User: The target is an outer membrane protein of the cobalt-zinc-cadmium efflux system from Betaproteobacteria, possibly just one domain of it.

Target sequence: MNKALDEQIATDLWLKTELVQAYEALSAVQNEIGVLRNEILPAARSAFEVTNKGYELGRFSFLEVLDAQRTLFQNQILHVRALANYQRLINEIERLIGRPLNRVLNQRTTNSSVVKDYEE

Starting minibinder: NSVVEALEEFKEAFEEAGKEDAAEKVEGFIKEIDSLSDDELAEKLAQIGLGIAEMLAELEEEED

Predicted starting complex, target first:
Amino acid sequence: MNKALDEQIATDLWLKTELVQAYEALSAVQNEIGVLRNEILPAARSAFEVTNKGYELGRFSFLEVLDAQRTLFQNQILHVRALANYQRLINEIERLIGRPLNRVLNQRTTNSSVVKDYEE
Amino acid sequence: NSVVEALEEFKEAFEEAGKEDAAEKVEGFIKEIDSLSDDELAEKLAQIGLGIAEMLAELEEEED
């Protein structure tokens, strides 16, 4: 087996490994964003709204308002950071494949397409 | 104090995301609450929460 073919195989394996790792990280961040958007933030927002109205009515203490607000902020901070991480991972994948990504990565079948793009 | 710490972390998160306009709005919120009583802060937190929710909604629309 000649040197040029061996180097191509090693480069292809390296790139495939890097893409899989970047995709796995992207998938984890997408799941985190989904859980925050659809489950955690709506629940935390509702809890704050109930607590704040109860404080206005004299039924809750100020400490309860602070606790509810802190929980909401903590989850909103995680959400901002997850969105930033999503963008960083998109940029990393674009660097690895040498071209811009479209919005196809928002779907599950996109992950297979990214891996196949490496074979070009 | 713990609200201020959370808002400082929010500002940092927006800066890391490259959202300087949002970070400036959060800095404004920090300054607004510095001298508030408990009653005033409780009312202000609802307003701050809406402002942050709007900034998050804008950030999410860039993803979709």

Reply: No experiment stands behind the structures or binding outcomes here; all are computed predictions.

User: How does S2P in the binder alter recognition of the target?

Reply: Predicted recognition is essentially unchanged. Position 2, at the start of helix 1, only grazes the target's R70 as either serine or proline. The binder's F10 loses contact with target V80, at no evident cost. The starting design remains the template, the best design so far, on which each candidate is built.

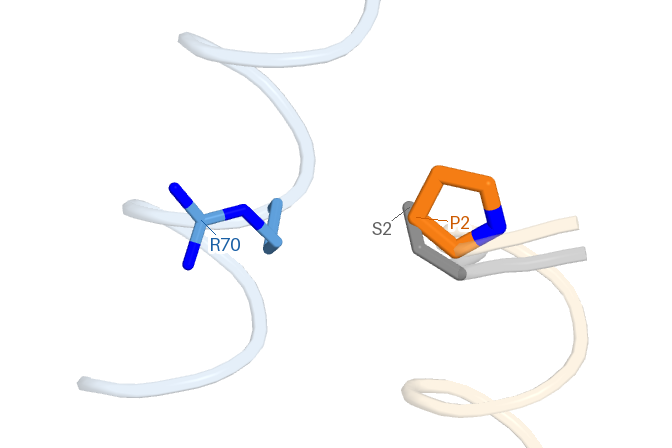
S2P beside target R70, with the old side chain gray, the new one orange and target residues blue. Only one of the repeated predictions is pictured each time, with dashes for its possible hydrogen bonds; the discussion ignores those that don't recur across predictions.

User: If the A53I candidate were built, would it beat the template?

Reply: Probably not; it is predicted to fall short. A53 in helix 3 lightly brushes the target's R45 and Q76, while isoleucine rests against R45. The contacts don't explain the setback, and the template stays.

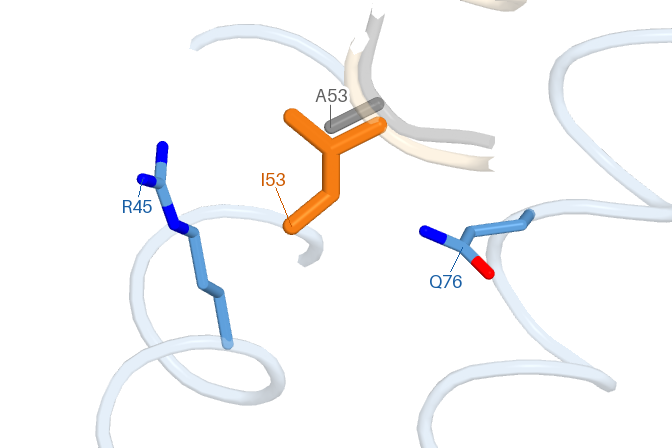
A53I with target R45 and Q76.

User: Does L56I sacrifice binding strength?

Reply: No, predicted strength improves. L56 in helix 3 lies against the target's Q76, and isoleucine reaches H79 and V80 as well. Branching closer to the backbone seems to suit this patch, even though binder F10 loses target V80 and binder I48 loses target F73. L56I enters the template.

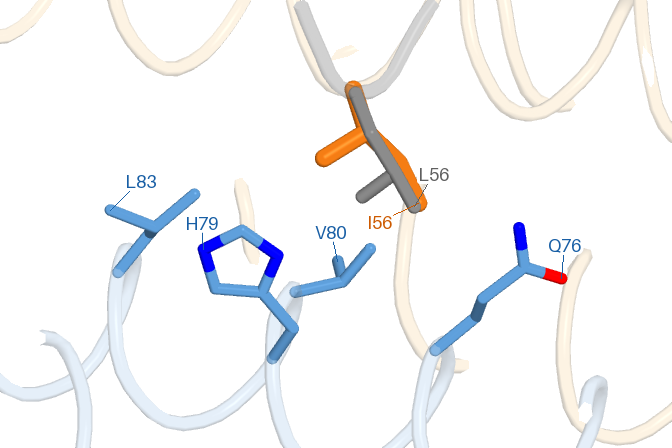
L56I among target Q76, H79, V80 and L83.

User: Is E12D bad news for binding?

Reply: It is predicted to be neither good nor bad. Both acids at this helix 1 position merely skim the target's R81, so length probably matters little. The binder's L45 and I48 pick up contact with target F73, but the template is kept.

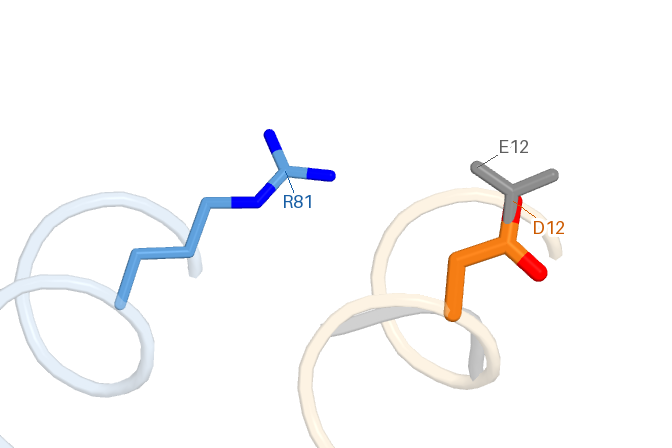
E12D near target R81.

User: How would you characterise the impact of F10Y on the bound state?

Reply: The modelled bound state is greatly destabilised. F10 in helix 1 nestles against the target's F73, Q76 and I77, whereas the tyrosine candidate has no reliable placement on the target. The added hydroxyl may be hard to accommodate in a snug, largely nonpolar site. F10 stays.

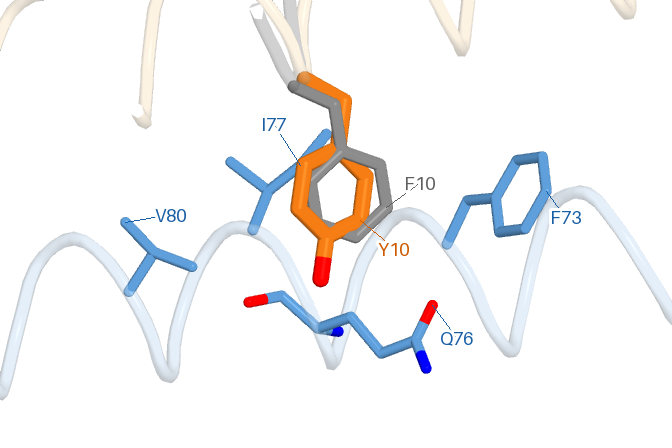
F10Y with target F73, Q76, I77 and V80.

User: What does F14L do to recognition?

Reply: Predicted recognition worsens sharply. F14, one turn further along helix 1, covers the target's V80, and with leucine no dependable binding arrangement emerges. Leucine is also hydrophobic, so the ring's size or shape may be what counts, against the target or within the binder's own fold. F14 is retained.

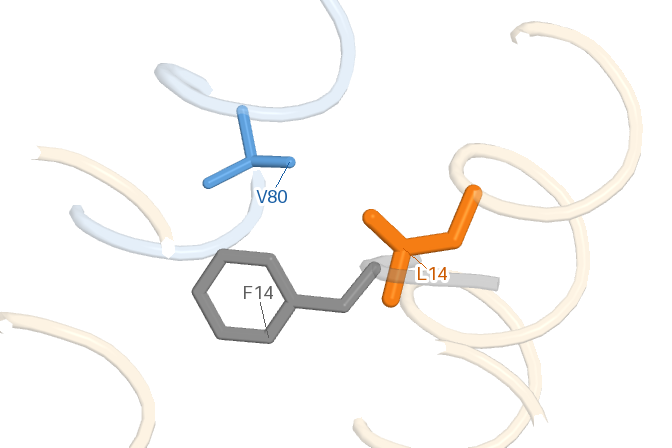
F14L beside target V80.

User: Would a G49N candidate outdo the template?

Reply: Most likely, yes, and by a wide predicted margin. G49 in helix 3 has only glancing contact with the target's R45 and Q76. Asparagine hydrogen-bonds to target Q69 and leans on L72, so it plausibly fills a vacancy while meeting a polar partner. Elsewhere, the backbone of binder A42 gains a hydrogen bond to target N52, and binder L45 and I48 gain contact with target F48 and F73, respectively. G49N is carried forward.

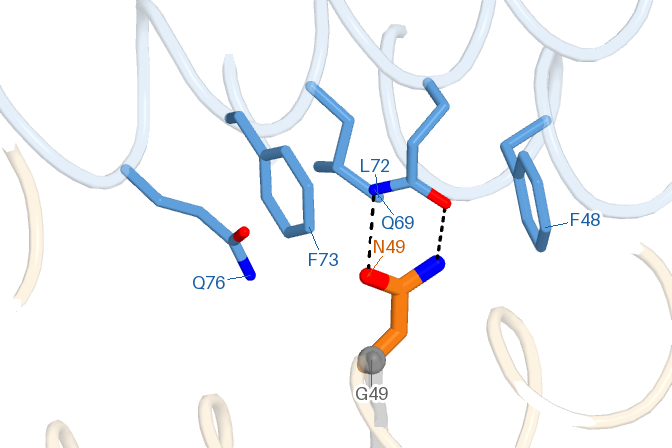
G49N among target F48, Q69, L72, F73 and Q76.

User: Do A17P, A42F and A46E together cost binding strength?

Reply: Yes, a great deal of predicted strength is lost. In the template, A17 in helix 1 skims the target's V80 and A84. In helix 3, A42 sits against target Y55 and F62 and bonds to N52, while A46 brushes F48 and N52. The candidate cannot be placed with confidence. Proline could disrupt the helix, or the larger side chains could crowd the target, but their effects can't be separated. None is adopted.

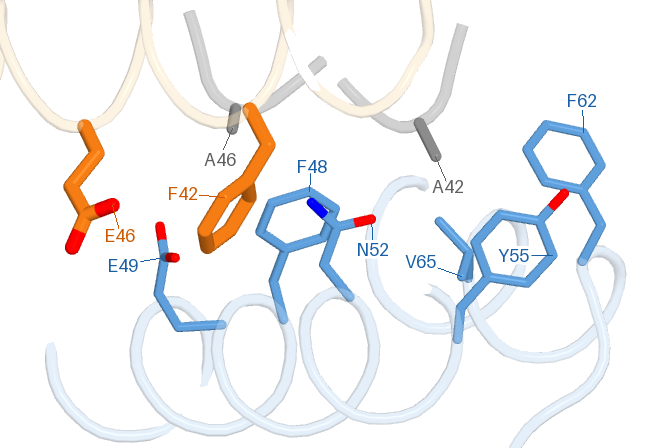
A42F and A46E laid onto the earlier design's pose, with target F48, E49, N52, Y55, F62 and V65.

User: Is F10W unwelcome news for binding?

Reply: Yes, the prediction is far worse. Tryptophan keeps phenylalanine's contacts with the target's F73, Q76 and I77 and adds V80. However, binder E9 loses its salt bridge to target R81, and binder A13 comes away from V80 and R81. The larger ring may prop helix 1 off the surface. Together with the tyrosine result, this suggests little room beyond phenylalanine, which stays.

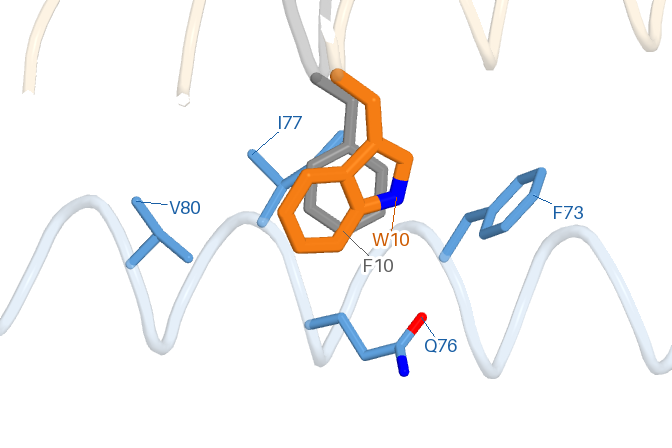
F10W against target F73, Q76, I77 and V80.

User: How does L7V affect the bound state?

Reply: The bound state is predicted to be destabilised. Both residues at this helix 1 position touch the target's F73, so the contacts alone don't explain it. Valine is shorter and less suited to helices, and either could matter. The template keeps L7.

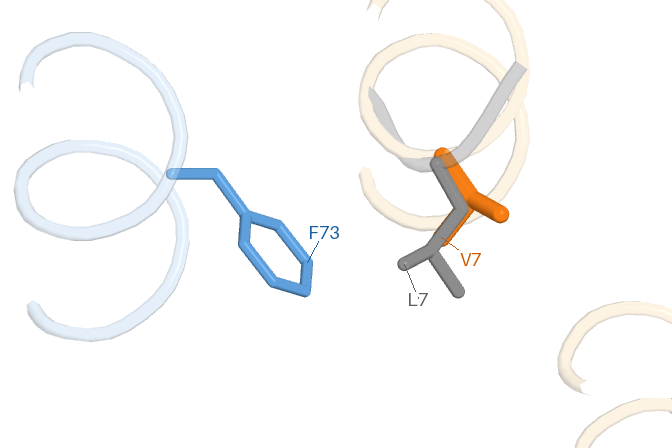
L7V beside target F73.

User: How do D38F, N49F and I52Q, made together, change recognition?

Reply: Predicted recognition becomes much worse. All lie in helix 3, where D38 meets the target's F62, N49 engages Q69 and L72, and I52 rests on F73. No trustworthy complex emerges for the candidate. Phenylalanine cannot make the N49 hydrogen bond, and glutamine brings a polar group to a hydrophobic contact, but no single substitution can be blamed. The template stands.

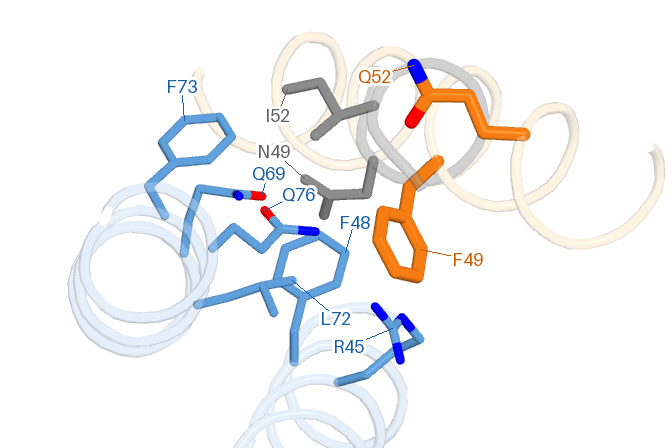
N49F and I52Q laid onto the earlier design's pose, with target R45, F48, Q69, L72, F73 and Q76.

User: Assuming E63R were built, would it bind better than the template?

Reply: Probably not; they are predicted to be even. At the end of helix 3, either side chain lies against the target's L83 and Y86. Arginine adds a hydrogen bond to target Q30 but brings its positive charge close to R37, and binder E60 loses its hydrogen bond to target H79. These effects may cancel. E63R is not kept.

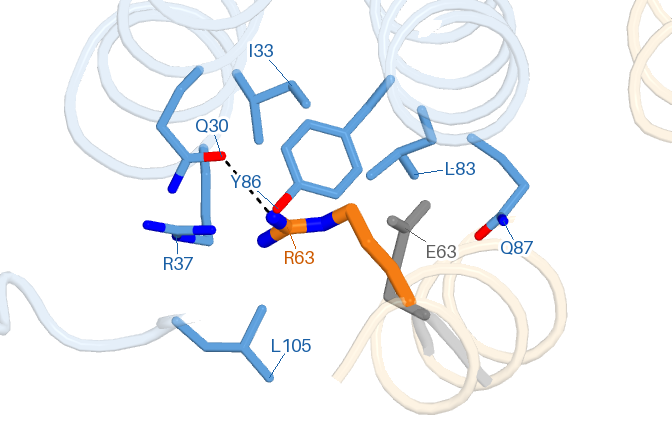
E63R with target Q30, I33, R37, L83, Y86, Q87 and L105.

User: Does combining D38P, A42S and E60A give up binding strength?

Reply: No, predicted strength is preserved. Along helix 3, proline keeps D38's contact with the target's F62. Serine keeps A42's ties to target N52 and Y55 and adds a side-chain hydrogen bond to N52, but loses F62. Alanine still touches target L83, without E60's salt bridge to R37 or hydrogen bond to H79. Those E60 bonds appear dispensable in this combination, though gains might mask losses. The template is unchanged.

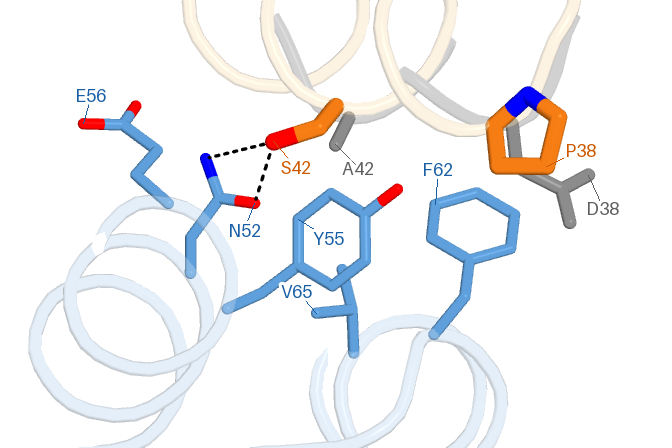
A42S and D38P with target N52, Y55, E56, F62 and V65.

User: Does L45I spell trouble for binding?

Reply: Yes, binding is predicted to weaken. Leucine and isoleucine at this helix 3 position both contact the target's F48 and Q69, but the backbone hydrogen bond from binder A42 to target N52 disappears. The different branching may shift how the helix sits, so a swap that helps at 56 need not help here. L45 stays.

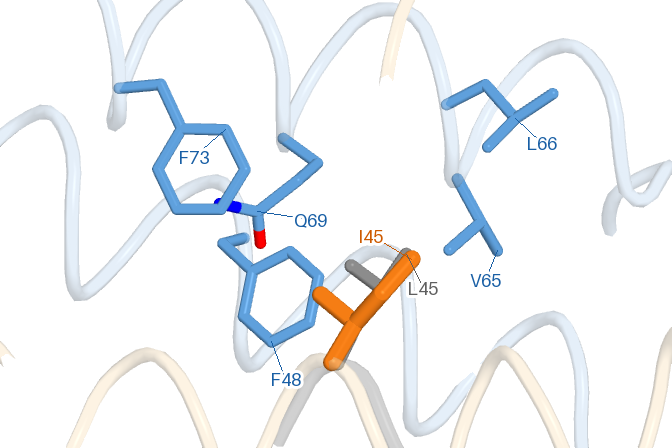
L45I among target F48, V65, L66, Q69 and F73.

User: What impact does A53V have on the bound state?

Reply: The modelled bound state is about as stable as before. A53 has no lasting target contact in this template, and valine only grazes the target's R45 and Q76, apparently too lightly to matter. Alanine remains.

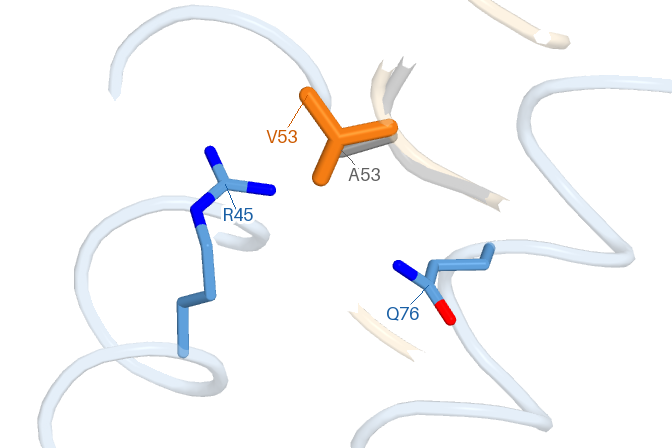
A53V near target R45 and Q76.

User: How does A46G alter recognition?

Reply: Recognition is predicted to stay about the same. A46 in helix 3 brushes the target's F48 and N52, and glycine brushes just F48. The methyl group seems to contribute little, and A46G is not adopted.

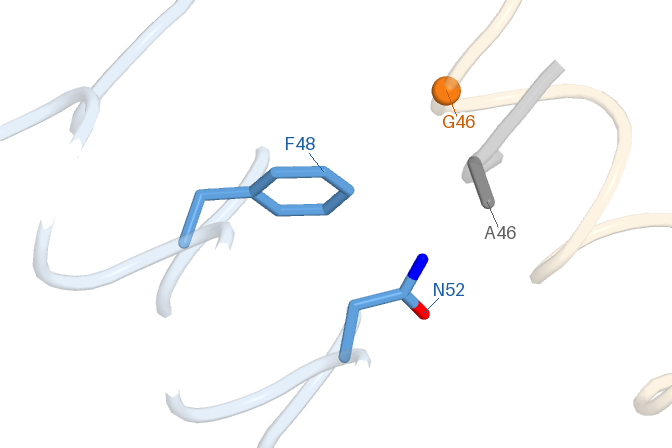
A46G near target F48 and N52.

User: Would a candidate with A6D, E63L and D64S beat the template?

Reply: Most likely, yes, according to the predictions. In helix 1, aspartate keeps A6's contact with the target's F73 and adds a salt bridge to R70 and a hydrogen bond to Q74, which binder E9 now also bonds to. Leucine keeps E63's contacts with target L83 and Y86 and extends to Q87. At the binder's tail, D64 has no stable partner, while serine skims target R103. Binder L59 loses target V80, and E60 loses its bond to H79.

Charge pairing near R70 and a nonpolar side chain beside L83 and Y86 are both plausible benefits, but neither is tested alone. All three substitutions join the template.

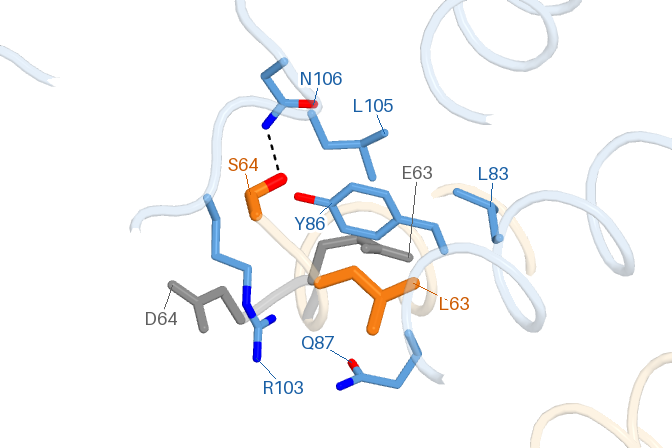
E63L and D64S with target L83, Y86, Q87, R103, L105 and N106.

User: On this template, does A53I sacrifice binding strength?

Reply: No, predicted strength holds about level. Alanine has no persistent target contact, while isoleucine again rests against the target's R45. Binder E60 regains its hydrogen bond to target H79, and binder E9 loses its own to Q74. The same substitution falls short on the starting design, so its effect seems to depend on context. A53 stays.

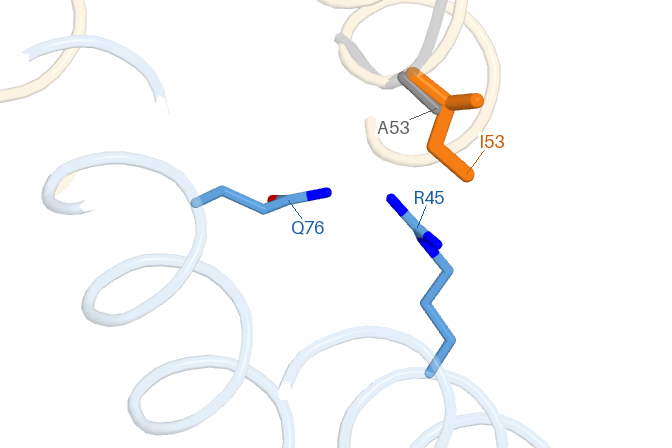
A53I on the updated template, with target R45 and Q76.

User: Is L59F bad news for binding?

Reply: Neither good nor bad, by prediction. L59 in helix 3 touches the target's L83, and phenylalanine spreads to A84 too. There seems to be room for the ring but no reward, so the template keeps leucine.

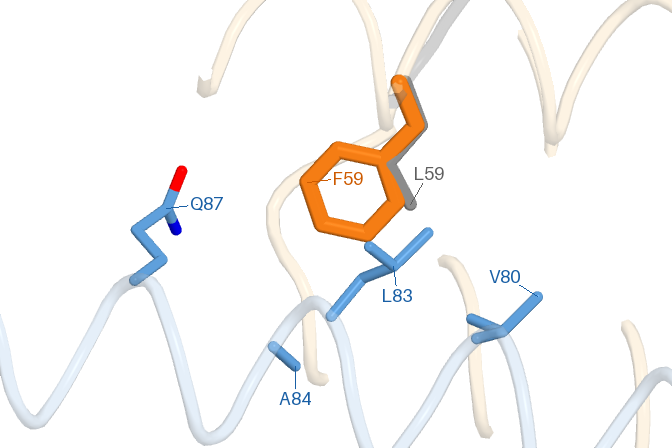
L59F with target V80, L83, A84 and Q87.

User: Which design is best overall, and what does this target want from a binder?

Reply: The best carries A6D, G49N, L56I, E63L and D64S. It is predicted to bind far better than the starting design, with a confidently modelled interface.

Final sequence: NSVVEDLEEFKEAFEEAGKEDAAEKVEGFIKEIDSLSDDELAEKLAQINLGIAEMIAELEEELS

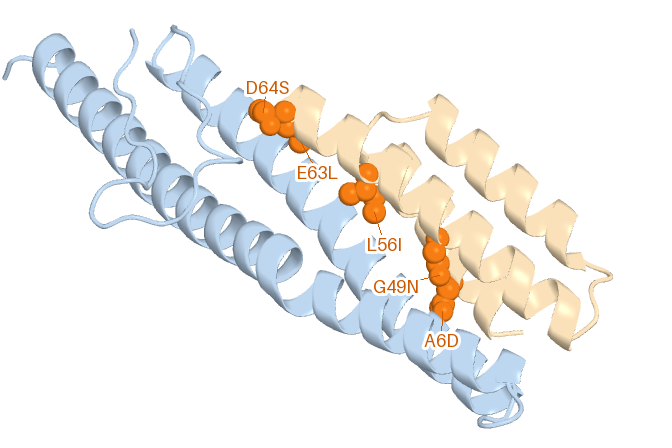
The whole final complex, with the target pale blue, the binder pale orange and side chains that differ from the start as orange spheres.

The predictions favor closely fitted hydrophobic side chains on binder helices 1 and 3, gathered around the target's F73, I77 and V80. In the binder, they prefer phenylalanine at 10 and 14, leucine at 7 and 45, and isoleucine at 56, with I48 and I52 also covering target F73. Binder L59 and L63 extend this surface to target L83, while residues 38 to 42 meet target Y55 and F62.

Polar side chains are favored where the target offers a partner, most clearly asparagine at binder position 49, facing target Q69. The best design also pairs binder D6 with target R70, E9 and E16 with R81, and E60 with R37, though no candidate isolates the value of these salt bridges.

The predictions argue against tyrosine or tryptophan at binder position 10, and against F14L, L7V and L45I, conservative as they look. A17P with A42F and A46E is disfavored as a group, as is D38F with N49F and I52Q. The substitutions tried singly at 2, 12, 46, 53 and 59 bring no predicted gain, even when they add contact.